Target, methylmalonyl-CoA mutase from an unclassified Candidatus Rokubacteria organism (possibly a single domain of the enzyme): MGTQVAARRIRVLLVKTGLDGHDRGVLVVAKALSHAGMEVIYGGLHLRPGQIAKVAAEESVDVVGLSSLSDNHRALVPRIMEELKKVGLDDVMVLLGGFIQDEDVPVMKAAGVAEVFGVGTRLEDIAKYIRTHVRPA

Starting binder, a nanobody of 116 residues: EVQLQASGGGLVQAGGSLRLSCAASRSISGVVYTGWYRQAPGKQRELVASIFRTGKTAYPDSVKGRFAISRDNAENTVYLQMNSLKPEDTAVYYCNTVDEDGRDFWGQGTQVTVSS

Structure prediction before any mutation:
């Protein structure tokens, strides 16, 4: 009988936020998550919060990963969370990575970010976090 | 441009209460985030309360159940109600807002001193 759930395919939308143009770290993460058996959708640059939510819904993602090297994450992340709620994805896992000041981490988590991964985070730790914390289907 | 005026600090005995106010110079209806922070001498500034435009609030464990943040859009003011105060709550308290455009504004601090 096929009732054993094989490794559940995890779908991750990765988005570079802001205008900083530094997407090299996002592409490295995308490669690592793909090697860990996840399906990665790269959303590109310059997506607005509503566009991010639309793609997340259209692609039926389990995780939205936001990569930021700018100071606008305190406004941008809450707006993204608002848009995700509008499309019924208020329980999707949101991760934030990049250069995030230590004092901003609690704010991001309060906004609903599940985890913040700073510069120097090991790629396998990101993959492990996702595998162990994504809600069961 | 938003100017923030934090007030309501003072000297209070342990177990007492204070209510801090953060008054904005213009409408806060477009503000996506307001936070209260505190900094004691020799310590890093820490977040003690958050309120988002959606009304969602959050608190660290050190103050959860004792502190309550609220917003009055009609008065363009955010409040921090602090109950069951402890000497460890002694600090300068700062408010911060972030608008839709990513601009953030900080008030000057208000001193809270809790005596035993």
């Amino acid at each position: 009988m096929g009732t054993q759930v094989a490794a559940r395919r995890i779908r991750v939308l990765l988005v570079k936020t802001g205008l900083d143009g530094h997407d090299r770290g996002v592409l490295v993460v995308a490669k690592a998550l793909s090697h860990a058996g996840m399906e990665v959708i790269y959303g590109g640059l310059h997506l607005r919060p509503g566009q991010i939510a639309k793609v997340a819904a259209e692609e039926s993602v389990d995780v939205v990963g936001l990569s930021s090297l700018s100071d606008n994450h305190r406004a941008l992340v809450p707006r993204i969370m608002e848009e995700l709620k509008k499309v019924g994805l208020d329980d999707v896992m949101v991760l934030l990575g990049g250069f995030i000041q230590d004092e901003d981490v609690p704010v991001m988590k309060a906004a609903g970010v599940a985890e913040v991964f700073g510069v120097g985070t090991r790629l396998e730790d990101i993959a492990k976090y996702i595998r162990t914390h994504v809600r069961p289907a | 441009e938003v100017q923030l005026q934090a007030s309501g600090g003072g000297l209070v005995q342990a177990g007492g209460s204070l209510r801090l106010s953060c008054a904005a110079s213009r409408s806060i209806s477009g503000v996506v985030y307001t936070g209260w922070y505190r900094q004691a001498p020799g310590k890093q500034r820490e977040l003690v309360a958050s309120i988002f435009r959606t009304g969602k609030t959050a608190y660290p464990d050190s103050v959860k159940g004792r502190f309550a943040i609220s917003r009055d859009n009609a008065e363009n003011t955010v409040y921090l109600q602090m109950n069951s105060l402890k000497p460890e709550d002694t600090a300068v308290y700062y408010c911060n807002t972030v608008d839709e455009d990513g601009r953030d504004f900080w008030g000057q601090g208000t001193q809270v001193t809790v005596s035993s």

The site is largely helical. One stretch of the target presents Arg74, Ala75, Pro78, Arg79 and Glu82, and another presents Glu103, Pro106, Val107, Ala110 and Ala111, so small nonpolar side chains share the surface with charges of both signs. The starting nanobody meets it with all three CDRs and with framework residues Arg45 and Leu47. Numbering runs sequentially along each chain, without an antibody scheme. All structures and binding effects here are computed predictions, and none is an experimental measurement.

## Trial 1: Tyr33→Leu and Phe52→Trp

With Tyr33→Leu in CDR1 and Phe52→Trp in CDR2, the nanobody is predicted to bind far more weakly than the starting design, our first baseline. Tyr33 normally rests on the target's Val107, and Phe52 covers the target's Pro78, Ala110 and Ala111. The variant has no reliable bound position. Removing one ring and enlarging another may spoil the fit to this nonpolar patch, but the effects cannot be separated.

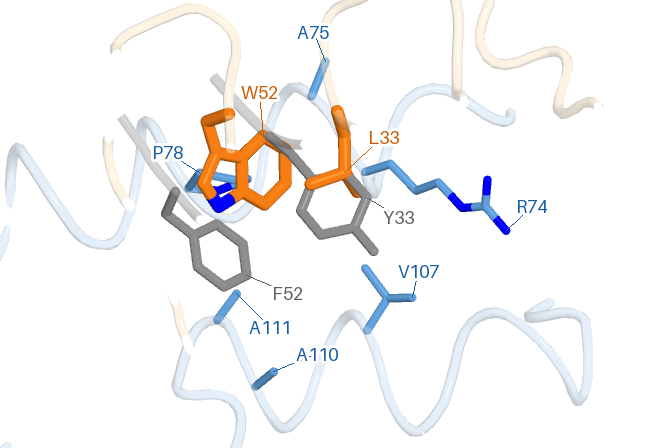
Tyr33→Leu and Phe52→Trp near target Pro78, Val107, Ala110 and Ala111, with old side chains in gray, new ones in orange and target residues in blue. Only one of the repeated predictions is pictured each time, with dashes for its possible hydrogen bonds; the discussion ignores those that don't recur across predictions.

## Trial 2: Val98→Ile

Val98→Ile in CDR3 makes the modelled interaction much weaker. The valine lies against the target's Arg74 and Ala75, whereas with isoleucine the complex cannot be placed with confidence. Both residues are nonpolar and beta-branched, so there may simply be little room for an extra carbon.

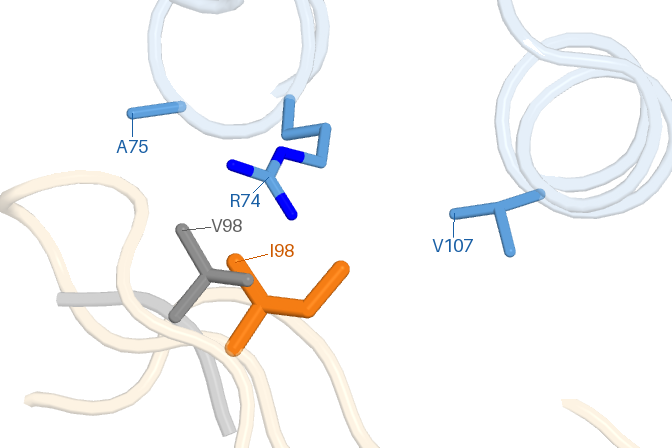
Val98→Ile with target Arg74, Ala75 and Val107.

## Trial 3: Val32→Met

The predicted effect of Val32→Met in CDR1 is strongly negative. Val32 sits on the target's Ala75, and no convincing arrangement emerges with methionine. Since the swap keeps the position hydrophobic, length or shape is the likelier problem.

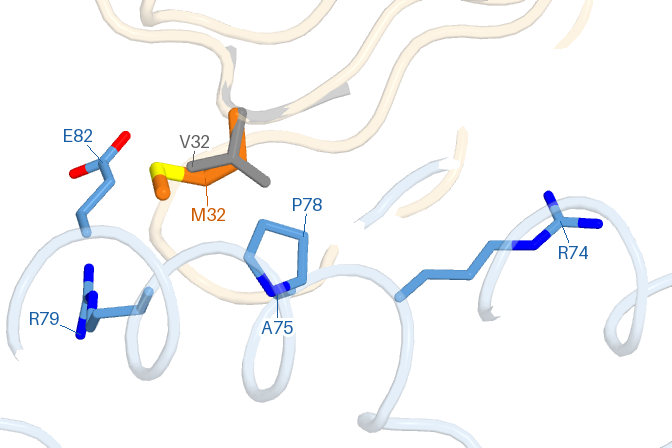
Val32→Met with target Arg74, Ala75, Pro78, Arg79 and Glu82.

## Trial 4: Val32→Glu

Val32→Glu also leaves the modelled interaction far weaker. Glutamate could in principle pair with the target's Arg74 or Arg79, but no dependable pose supports that. It may be costly to put a longer, charged group where valine meets the methyl of target Ala75.

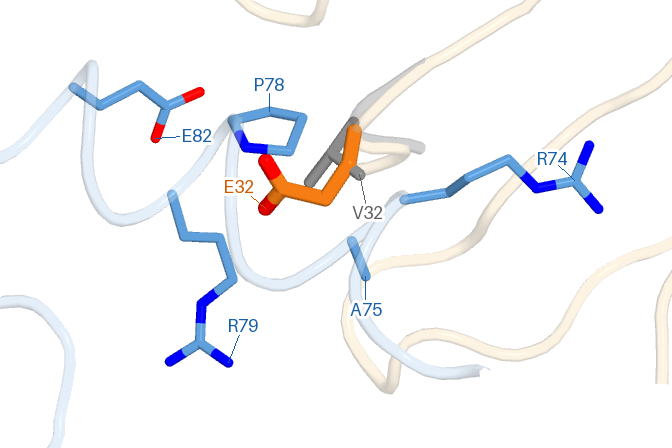
Val32→Glu, laid onto the baseline's pose, with target Arg74, Ala75, Pro78, Arg79 and Glu82.

## Trial 5: Val32→Phe and Tyr33→Asp

Combining Val32→Phe with Tyr33→Asp has a large negative predicted effect. The original CDR1 pair touches target Ala75 and Val107 respectively, while the new pair's contacts are uncertain. Added bulk at 32, or a charge replacing the ring at 33, could each be responsible.

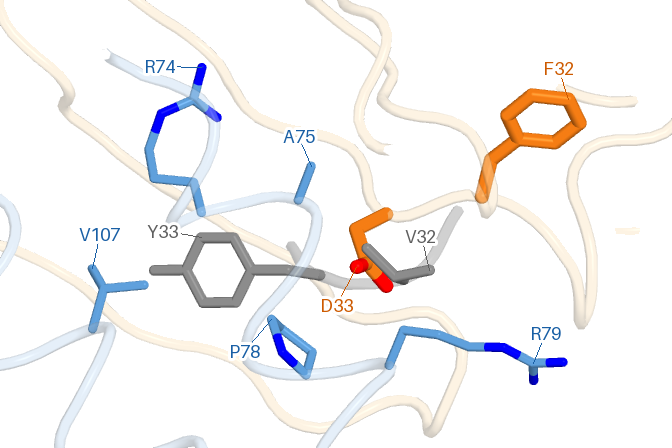
Val32→Phe and Tyr33→Asp with target Arg74, Ala75, Pro78, Arg79 and Val107.

## Trial 6: Gly102→Asn

After Gly102→Asn in CDR3, the design is predicted to bind much more weakly. Glycine only grazes the target's Ala75, yet the asparagine variant fails to dock convincingly. So slight a contact does not explain the loss, although a change in loop shape might.

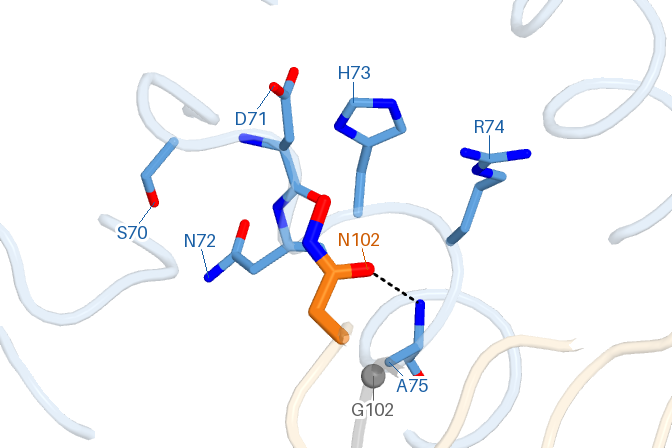
Gly102→Asn beside the target stretch from Ser70 to Ala75.

## Trial 7: Arg53→Asn and Asp99→Pro

The modelled interaction gets far weaker with Arg53→Asn in CDR2 and Asp99→Pro in CDR3. Arg53 forms a salt bridge to target Glu82, and Asp99 just brushes target Ala75. Neutral asparagine cannot keep that bridge, and proline restricts the backbone, but the variant gives no trustworthy complex and neither swap can be singled out.

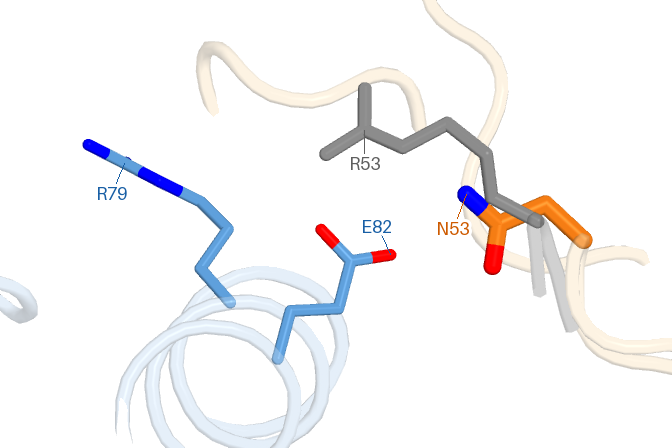
Arg53→Asn with target Arg79 and Glu82.

## Trial 8: Asp99→Asn

With Asp99→Asn alone, the nanobody is predicted to bind far more tightly, and this becomes the baseline. Asparagine makes the same marginal contact with target Ala75 that aspartate does. The visible gain is next door, where binder Glu100 now packs against target Arg79. Removing a charge while keeping the side chain's size may let this acidic loop settle differently, though the contacts of position 99 itself offer no explanation.

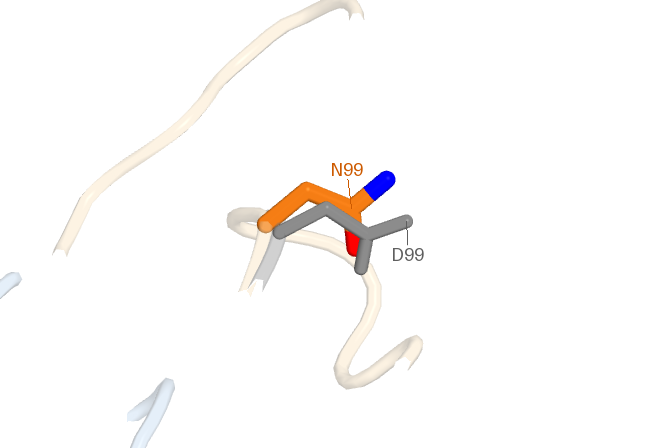
Asp99→Asn, with no target residue close enough to be drawn.

## Trial 9: Gly102→Thr

On the new baseline, Gly102→Thr has a negative predicted effect. Threonine turns glycine's faint touch on target Ala75 into packing against target Asn72 and Ala75. The added contact evidently does not pay, perhaps because the loop in this design accommodates a branched residue poorly.

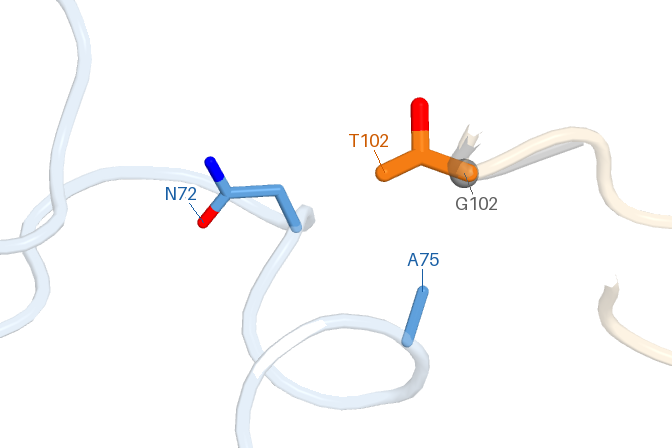
Gly102→Thr with target Asn72 and Ala75.

## Trial 10: Phe52→Leu

Phe52→Leu makes the modelled interaction much weaker. The baseline's ring spans target Pro78, Ala110 and Ala111, and with leucine the binding mode becomes uncertain. In this sequence context, a smaller aliphatic side chain seems unable to stand in for the broad aromatic face.

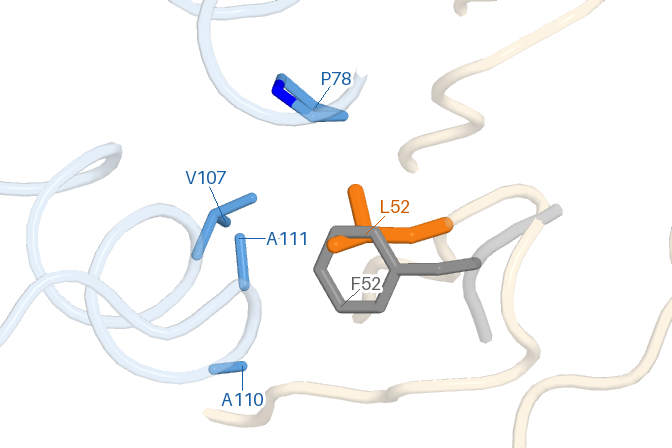
Phe52→Leu with target Pro78, Val107, Ala110 and Ala111.

## Trial 11: Val98→Ile with Asn99 present

Val98→Ile, now alongside Asn99, again has a strongly negative predicted effect. This time there is a pose to inspect. Isoleucine contacts target Arg74 and Ala75 just as valine does, but binder Val32 loses its packing against target Arg79. That suggests the extra bulk disturbs the seating of CDR1, which would fit the result of trial 2.

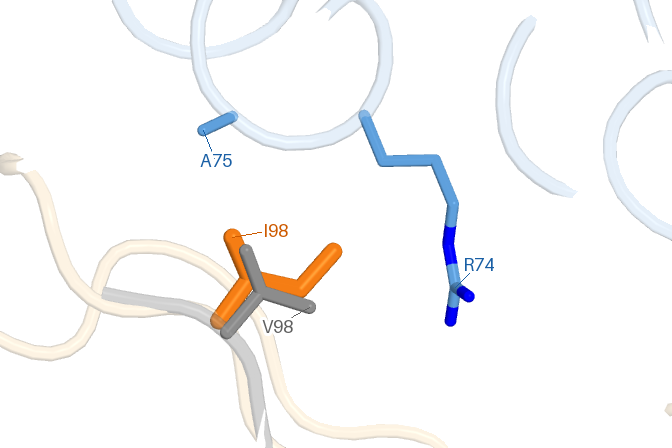
Val98→Ile with target Arg74 and Ala75.

## Trial 12: Phe52→Leu and Arg53→Asn

Together, Phe52→Leu and Arg53→Asn give a design predicted to bind far more weakly. In the baseline, Phe52 covers the nonpolar patch, and Arg53 pairs with target Glu82 while lying near the like charge of target Arg79. Asparagine would remove both the repulsion and the salt bridge, and no credible complex results. Leu52 alone already causes a large loss on this baseline, so we learn little about Arg53.

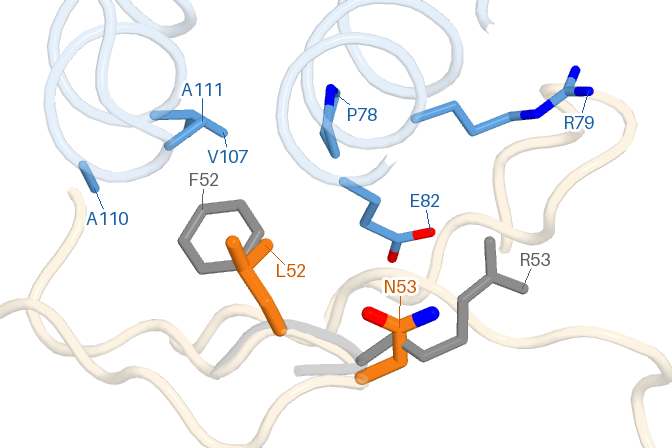
Phe52→Leu and Arg53→Asn, laid onto the baseline's pose, with target Pro78, Arg79, Glu82, Val107, Ala110 and Ala111.

## Trial 13: Gly102→Ser and Asp104→Ser

The modelled interaction gets stronger with Gly102→Ser and Asp104→Ser in CDR3, and both join Asn99 in the baseline. Ser102 lightly touches target Asp71 and Asn72 as well as the Ala75 that glycine reaches. Binder Ser104 gives up the aspartate's salt bridge to target Arg74 and finds no lasting partner. The hydrogen bonds from binder Asn96 to target Arg74, and from the backbone of binder Glu100 to target Arg79, also go.

These contacts do not account for the gain. A less acidic CDR3 may adopt a more favorable shape, but neither serine can take the credit alone.

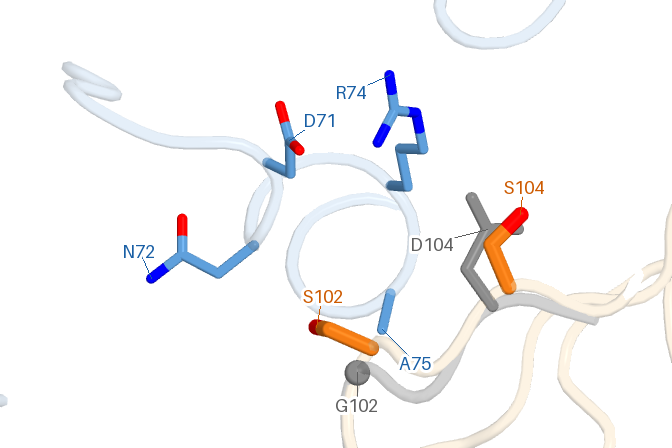
Gly102→Ser and Asp104→Ser with target Asp71, Asn72, Arg74 and Ala75.

## Trial 14: Lys56→Val

For Lys56→Val in CDR2, the predicted effect is large and negative. Lysine donates a hydrogen bond to the backbone of target Ala110, and the valine variant has no well-defined placement. Valine has neither lysine's reach nor a side-chain donor, and either could matter here.

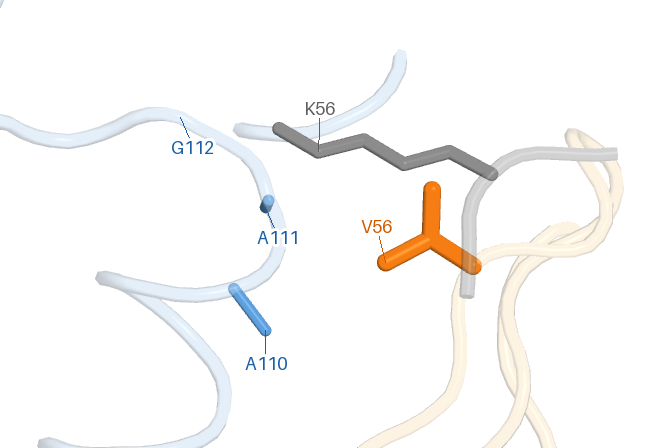
Lys56→Val with target Ala110, Ala111 and Gly112.

## Trial 15: Phe52→Leu with Ser102 and Ser104 present

On the current baseline, Phe52→Leu yields a nanobody predicted to bind more tightly, and the swap is kept. Phenylalanine here contacts target Pro78, Val107, Ala110 and Ala111, of which leucine retains Pro78 and Ala111. Elsewhere, binder Val32 gains packing against target Ala75. Framework Leu47 leaves target Pro106 and Val107 for target Glu103, where it packs and makes a backbone hydrogen bond, while binder Arg45 loses its salt bridge to that glutamate.

Only the two serines distinguish this variant from the one in trial 10. They plausibly allow the nanobody to reseat around the smaller side chain, so a swap's value can depend on residues in another loop.

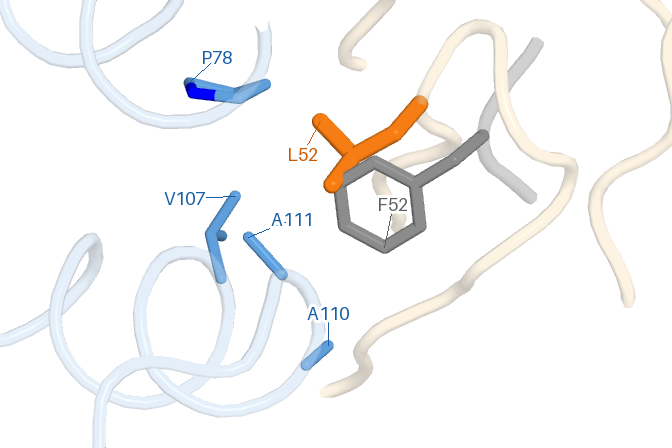
Phe52→Leu with target Pro78, Val107, Ala110 and Ala111.

## Trial 16: Ser102→Thr

Ser102→Thr leaves the modelled interaction essentially unchanged, so the baseline keeps serine. Serine skims target Asn72, Ala75 and Leu76, while threonine sits more firmly against Asn72 and Leu76. As in trial 9, closer packing at this position brings no predicted benefit.

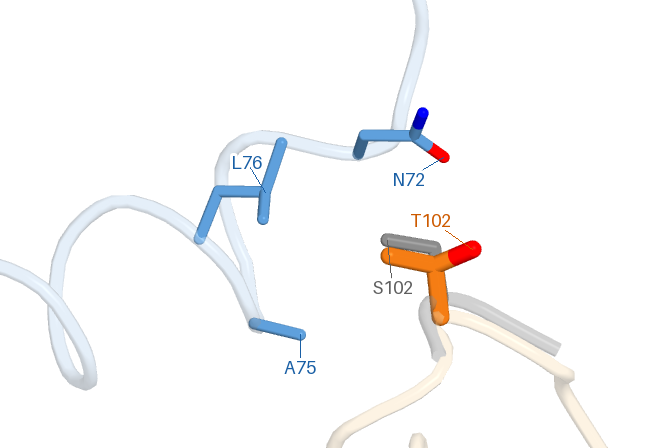
Ser102→Thr with target Asn72, Ala75 and Leu76.

## The final design

The best design comes from trial 15. It carries Phe52→Leu, Asp99→Asn, Gly102→Ser and Asp104→Ser, has a confidently modelled interface, and is predicted to bind far more tightly than the start.

Final sequence: EVQLQASGGGLVQAGGSLRLSCAASRSISGVVYTGWYRQAPGKQRELVASILRTGKTAYPDSVKGRFAISRDNAENTVYLQMNSLKPEDTAVYYCNTVNEDSRSFWGQGTQVTVSS

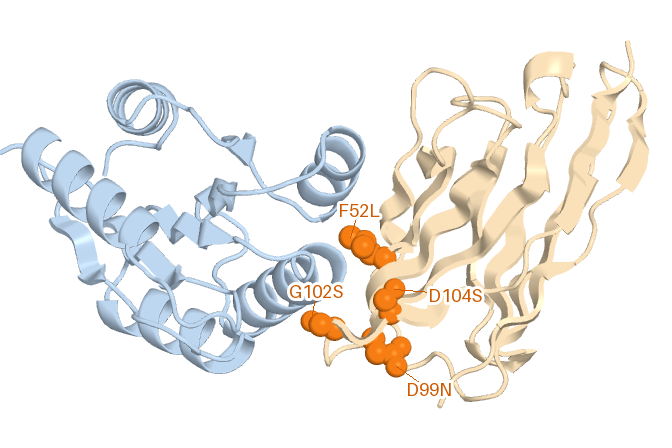
The whole final complex, with the target in pale blue, the binder in pale orange and the side chains that differ from the start as orange spheres.

## What this target wants

The predictions favor closely fitted, mostly nonpolar contacts across the target's helices. Binder Val32 lies on target Ala75, Pro78 and Arg79, binder Tyr33 on target Arg74 and Val107, and binder Leu52 on target Pro78 and Ala111. The binder's small Ser50 and Ala58 also cover target Val107, and its Leu47 meets target Glu103. At position 52, leucine is preferred with Ser102 and Ser104 present, and phenylalanine without them.

Around that core, the favored binder keeps Arg53 and Thr54 against target Glu82, a long Lys56 against target Ala110, and Glu100 against target Arg79, with its backbone hydrogen bond present in the final model. Of these, only Lys56 is tested alone. In CDR3, the predictions favor a compact Val98, a neutral Asn99 and the serine pair.

They disfavor longer or charged side chains at binder position 32, isoleucine at 98, valine at 56 and, at least in the starting context, asparagine at 102. Nor do they reward contact for its own sake: firmer packing at 102 gains nothing, while designs that lose the salt bridges to target Arg74 and Glu103 can still be predicted to bind more tightly.